# Designing a minibinder for a plasmid stabilization protein

The target is a plasmid stabilization protein from Bacteroidota.

Target sequence: MALKIKWSKYADQNFDRILGYLEAEWGEIVTRAFVRRTYEFLDLLAEFPEIGSVENQEKQIRGFVLVKHVTVFYICKDDSIILLNFYDNRQKPSQRKK

Starting binder: MKKLTLKEAAEAMLKVLGDVLLKNPNISDDDISMITSLLIHEFGLESIKGYSEESIVKYLIDEVGLSKEQAEHLAKVVMEVVEREEEERRRQ

Structure prediction before any mutation:
């Protein structure tokens, strides 16, 4: 049975920021491809919540490299997966927002 | 929705990549690789798998309008991504 995916406010805001950047810099086709990749990953994640690597042992935060520069951070809680962040490391430290 | 032939899908992918490079000539190889991987998932690995580096270069010059240097560079990165994607599928 697939788990439910919940989005934190931070994850939602950062996902929107990434989409805005992609569309502005590389256009709609690349942006739609990224959205499709994201939802394909979420479908897989809902069935296999341990697919991501443990990045914080204490809090059991897992990460999965969605594309080369973007990592999704999440936790599994009860029967849900909570997306904590979409981290884009293409941005230099002055643009990084965690 | 009209289904694309393998040729049409490959050409769409190369057109998008070439247009991105024309508009962003200083784009990094890492960004080219990321975009290529995304487009392979969108259009299908099978569409581009049969292309040689030389045929990619020719399309980028003739149909998209890249310089020879740009076309050769983009084609090299595309081939590297295709090889990586093929290898990953074999490991699964």
């Amino acid at each position: 049975m697939a788990l439910k995916i919940k989005w934190s406010k931070y994850a939602d805001q950062n996902f929107d920021r990434i989409l805005g950047y992609l569309e502005a810099e590389w256009g709609e086709i690349v942006t739609r491809a990224f959205v499709r990749r994201t939802y394909e990953f979420l479908d897989l994640l809902a069935e296999f919540p341990e697919i991501g690597s443990v990045e914080n042992q204490e809090k059991q935060i897992r990460g999965f490299v969605l594309v080369k520069h973007v990592t999704v951070f999440y936790i599994c809680k009860d029967d849900s997966i909570i997306l904590l962040n979409f981290y884009d490391n293409r941005q230099k430290p002055s643009q990084r927002k965690k | 929705m009209k289904k694309l032939t393998l040729k049409e899908a490959a050409e769409a992918m190369l057109k998008v990549l070439g247009d991105v490079l024309l508009k962003n000539p200083n784009i990094s190889d890492d960004d080219i690789s990321m975009i290529t991987s995304l487009l392979i998932h969108e259009f299908g690995l099978e569409s581009i798998k049969g292309y040689s580096e030389e045929s990619i270069v020719k399309y980028l010059i003739d149909e998209v309008g890249l310089s020879k240097e740009q076309a050769e560079h983009l084609a090299k990165v595309v081939m590297e991504v295709v090889e990586r994607e093929e290898e990953e599928r074999r490991r699964q």

All structures and binding outcomes described here are computed predictions, not measurements.

## Candidate 1: L38E

Binder Leu38, in helix 2, rests against target Ala33, Phe34, Arg37 and Val67. The L38E variant is predicted to perform far worse than the starting design, which remains the incumbent. No reliable binding arrangement emerges, probably because burying a carboxylate in this largely nonpolar patch is costly, even with an arginine nearby.

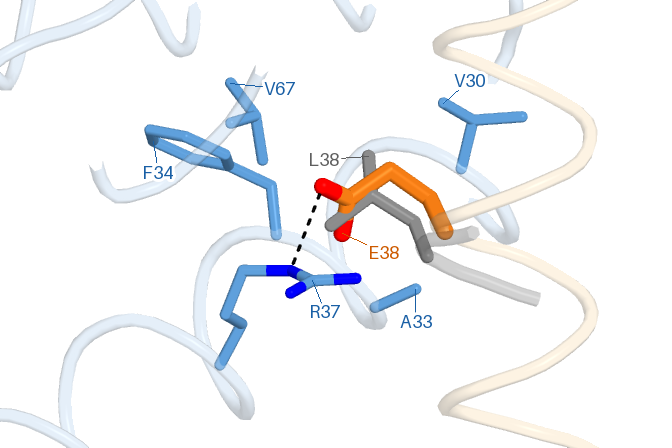
Binder L38E (old side chain gray, new orange) with target Val30, Ala33, Phe34, Arg37 and Val67 (blue). Each close-up shows one of several predicted models, with close polar atoms joined by dashes; the description keeps to bonds found in a majority of the models.

## Candidate 2: D31V

Binder Asp31, also in helix 2, lies against target Trp26. Predicted binding after D31V is far worse than the incumbent's. Again the binder cannot be placed with confidence. Valine removes the charge and suits a helix poorly, and either property could contribute.

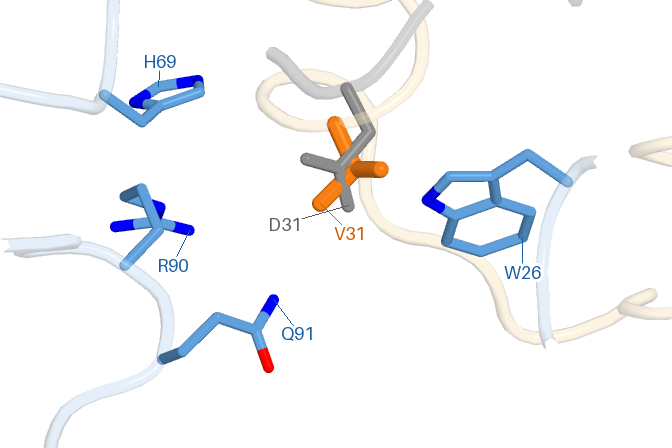
Binder D31V with target Trp26, His69, Arg90 and Gln91.

## Candidate 3: D31S

D31S replaces the same aspartate, beside target Trp26, with a small, neutral, polar residue. The computed outcome is a loss in target engagement. Serine still touches Trp26, which suggests that aspartate offers something beyond this contact, perhaps a suitably placed charge.

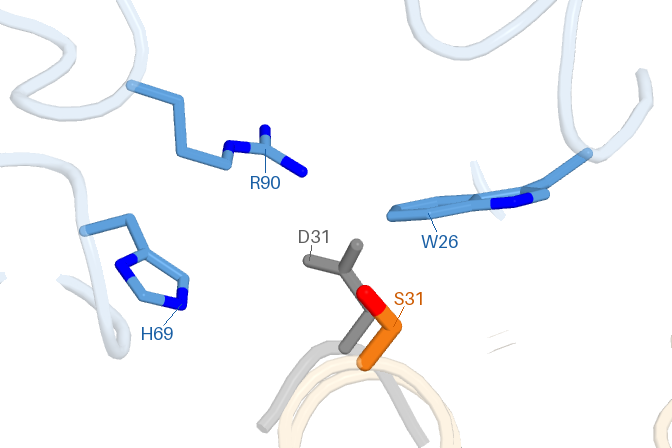
Binder D31S with target Trp26, His69 and Arg90.

## Candidate 4: E42D

Binder Glu42, in helix 2, forms a salt bridge with target Arg36. Once E42D shortens the side chain, the modelled interaction persists essentially unaltered, and the incumbent stays. Aspartate keeps the bridge and lies against target Ala33 and Arg36, so charge appears to matter more than length here.

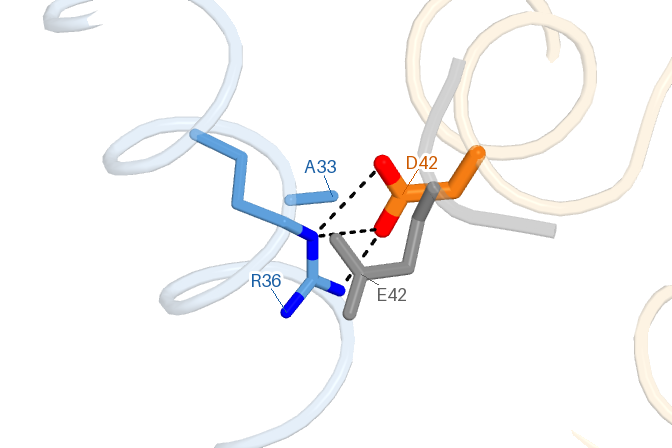
Binder E42D with target Ala33 and Arg36.

## Candidate 5: F43I

The ring of binder Phe43, in helix 2, meets target Ile29. The F43I variant is predicted to perform worse than the incumbent. Isoleucine makes no lasting contact with the target, and binder Met34 leaves target Trp26. The smaller side chain probably lacks reach, and new contacts from binder Asn24 to target Trp26 and binder His41 to target Arg37 do not seem to compensate.

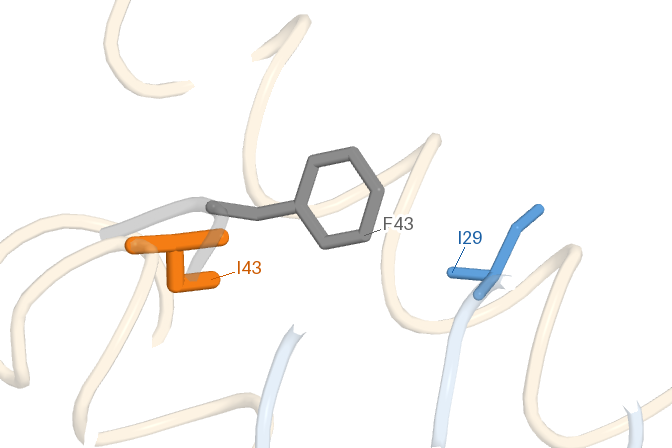
Binder F43I with target Ile29.

## Candidate 6: D30E

Binder Asp30, in helix 2, sits against Lys68 in a target loop. Expected binding after D30E is on par with that of the incumbent, which is retained. Glutamate only grazes target His69, suggesting that the Lys68 contact contributes little and that either acid serves in this arrangement.

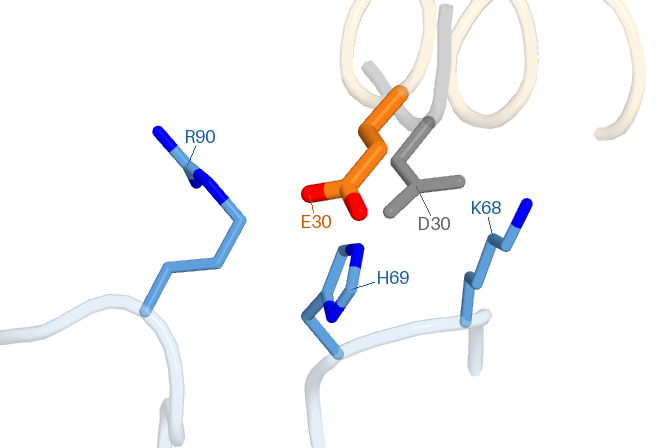
Binder D30E with target Lys68, His69 and Arg90.

## Candidate 7: L38I

L38I exchanges binder Leu38, which contacts target Ala33, Phe34, Arg37 and Val67, for an isomer that branches closer to the backbone. The predicted outcome is a large improvement, and this candidate becomes the incumbent.

The binder shifts on the target. Its Ile38 leaves Arg37, keeps Ala33, Phe34 and Val67, and reaches target Leu22 and Val30. A closer fit in these nonpolar surroundings is the likely benefit. Elsewhere, binder Leu17 meets target Trp26, and binder Asp30 trades target Lys68 for Arg90 and a hydrogen bond to His69. Binder Val16 leaves target Ile29, and binder Asn24 loses its hydrogen bond to the backbone of target Glu25.

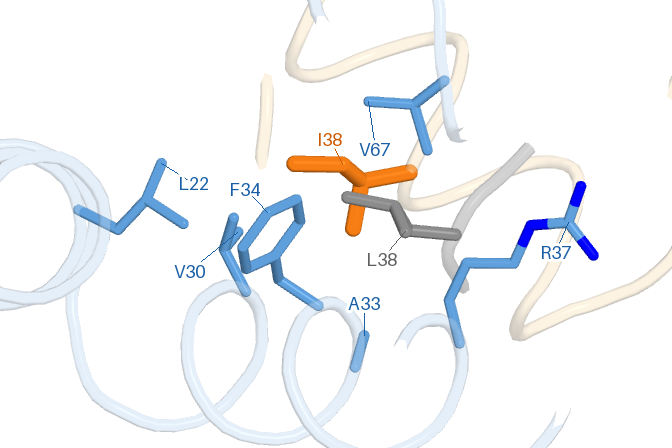
Binder L38I with target Leu22, Val30, Ala33, Phe34, Arg37 and Val67.

## Candidate 8: I27D

Ile27, in a binder loop, leans on target Trp26. With I27D introduced, the computed interaction is about as strong as before, so the incumbent stays. Aspartate still touches Trp26, although it approaches the like charge of target Glu25. Binder Val16 regains target Ile29, while binder Asp31 loses a hydrogen bond to target Tyr21. These effects may roughly cancel.

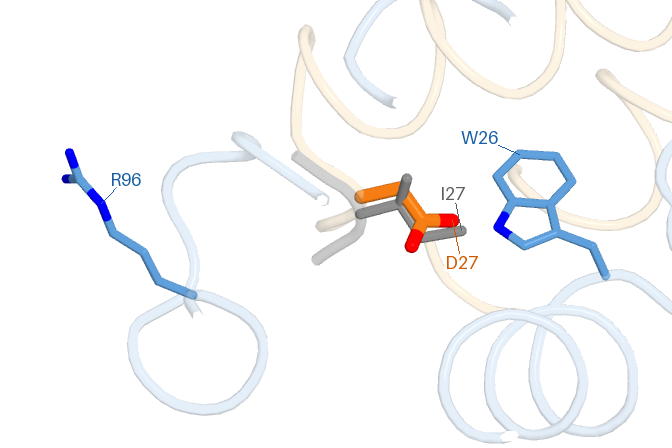
Binder I27D with target Trp26 and Arg96.

## Candidate 9: D30F

In the incumbent, binder Asp30 touches target Arg90 and hydrogen-bonds to target His69 and the Gln91 backbone. The D30F variant is predicted to perform worse. The ring lies against target His69, Asn89 and Arg90 but cannot replace the hydrogen bonds, and binder Met34 parts from target Tyr21 and Val70. This polar region seems to prefer an acid.

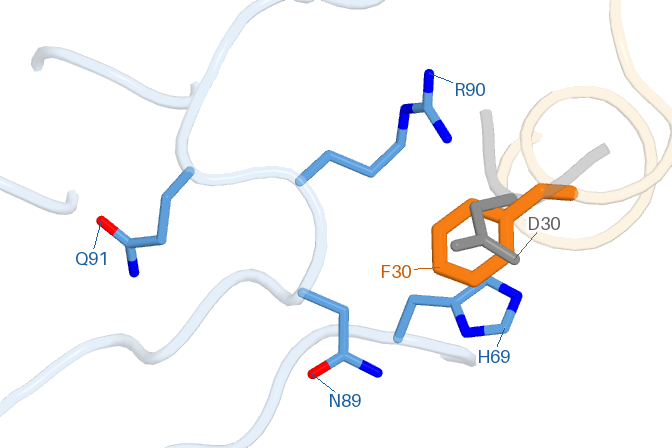
Binder D30F with target His69, Asn89, Arg90 and Gln91.

## Candidate 10: D31E

Binder Asp31 now forms a hydrogen bond with target Tyr21 and a salt bridge with target Arg90. Modelled binding after D31E is worse than the incumbent's. Glutamate preserves both links and touches target Trp26, but binder Asp30 loses its hydrogen bond to target His69, and binder Leu17 and Met34 leave target Trp26 and Val70, respectively. The extra length probably unsettles the surrounding fit.

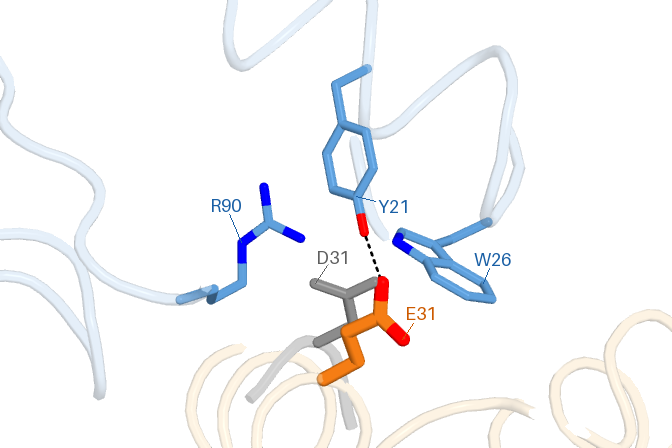
Binder D31E with target Tyr21, Trp26 and Arg90.

## Candidate 11: S33W

S33W puts a bulky indole in place of binder Ser33, a helix 2 residue touching target Lys68. The expected outcome is a large loss in engagement. Tryptophan still meets Lys68, while binder Asp30 loses its hydrogen bond to the backbone of target Gln91 and contacts around target Trp26 rearrange. Crowding is plausible, though the contacts alone do not explain so large an effect.

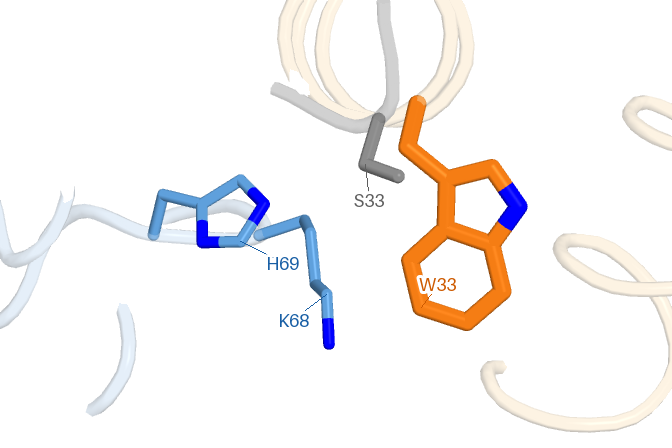
Binder S33W with target Lys68 and His69.

## Candidate 12: E42Y

Binder Glu42 touches target Ala33 and pairs with the positive charge of target Arg36. Once E42Y is introduced, the predicted interaction weakens. Tyrosine lies against both residues and hydrogen-bonds to target Arg32, but this apparently cannot make up for the salt bridge that either acid provides.

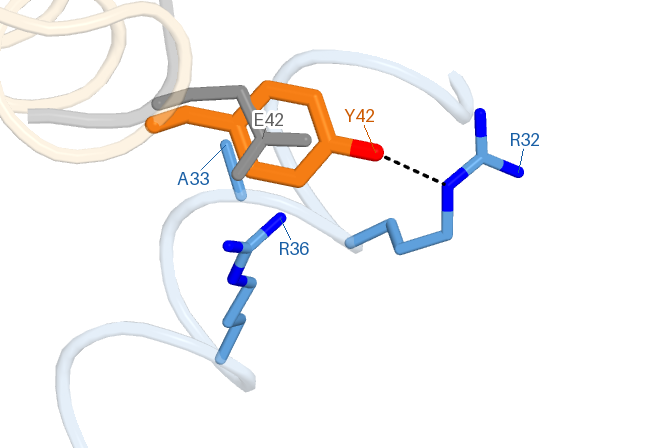
Binder E42Y with target Arg32, Ala33 and Arg36.

## Candidate 13: R84W

Binder Arg84, in helix 5, has no persistent contact with the target. The R84W variant is predicted to perform far better and becomes the incumbent, carrying L38I with it.

Tryptophan settles against target Val65, Val67 and Lys68. Binder Glu88 and Gln92 reach target Val65 and Phe64, respectively, and binder Val16 regains target Ile29, although binder Asp30 gives up its hydrogen bonds. The indole probably extends the interface by covering the valines of the target strand, and removing a positive charge near Lys68 may also help.

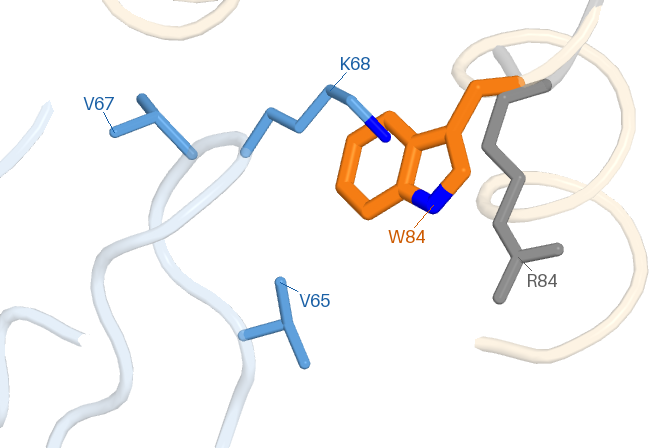
Binder R84W with target Val65, Val67 and Lys68.

## Candidate 14: I38F

Binder Ile38 sits among target Leu22, Val30, Ala33, Phe34 and Val67. Computed binding after I38F is far worse than the incumbent's. Phenylalanine misses Leu22 and Val30 and touches target Arg37, much as leucine did. Hydrophobicity alone seems insufficient without the shape to fit this pocket.

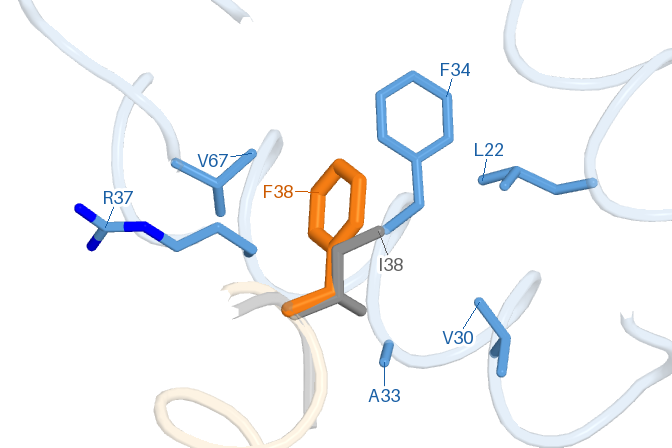
Binder I38F with target Leu22, Val30, Ala33, Phe34, Arg37 and Val67.

## Candidate 15: I38Y

I38Y replaces the same isoleucine, in its nonpolar pocket, with a hydroxyl-bearing ring. The modelled outcome is a large loss in engagement. Tyrosine likewise trades target Leu22 and Val30 for Arg37, and binder Met34 separates from target Tyr21 and His69. Both aromatic side chains appear too bulky to sit as isoleucine does.

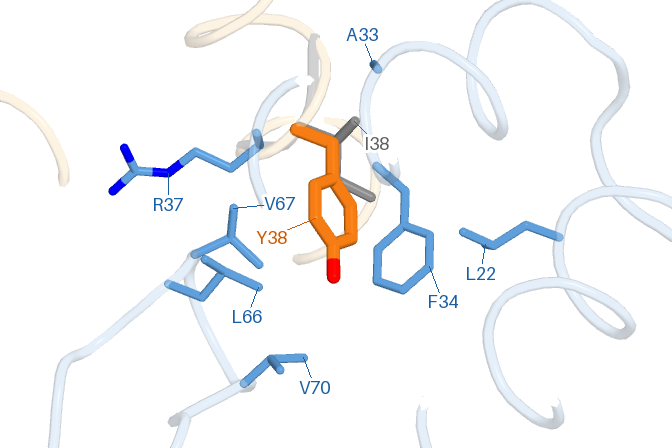
Binder I38Y with target Leu22, Ala33, Phe34, Arg37, Leu66, Val67 and Val70.

## Candidate 16: V81R

Binder Val81, in helix 5, rests against target Lys68. With V81R in place, the predicted interaction weakens sharply. Arginine maintains the contact but brings positive charges together, making repulsion the likely cause. Binder Ser33 also loses Lys68, and binder Leu17 and Met34 leave target Trp26 and Tyr21, respectively.

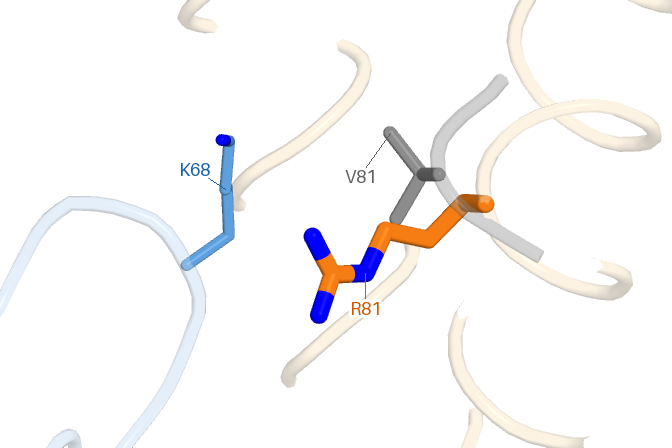
Binder V81R with target Lys68.

## What the target asks of a binder

The best design of the series carries L38I and R84W. It has a confidently modelled interface and is predicted to bind far better than the starting design.

Final binder: MKKLTLKEAAEAMLKVLGDVLLKNPNISDDDISMITSILIHEFGLESIKGYSEESIVKYLIDEVGLSKEQAEHLAKVVMEVVEWEEEERRRQ

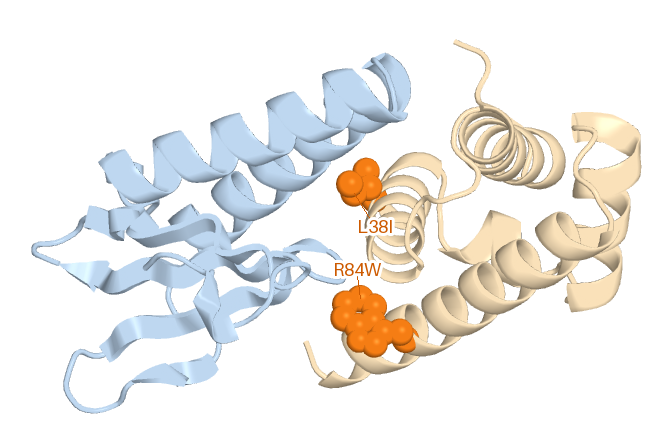
The final complex, with the target pale blue, the binder pale orange and the substituted binder side chains Ile38 and Trp84 as orange spheres.

The predictions favor hydrophobic anchors on binder helices 2 and 5: isoleucine at 38, reaching target Leu22 and Val30, and tryptophan at 84, covering target Val65, Val67 and Lys68. Nonpolar binder residues also surround target Trp26, though position 27 tolerates aspartate. Phenylalanine is preferred to isoleucine at binder position 43 in the starting arrangement, but it is not among the final contacts.

Around these anchors, the predictions favor acids on the binder: aspartate specifically at 31, for target Tyr21 and Arg90; an acid at 42, for target Arg36; and an acid over phenylalanine at 30, near target His69. They disfavor glutamate, leucine or an aromatic ring at binder position 38 and, beside target Lys68, bulk at binder position 33 or positive charge at 81.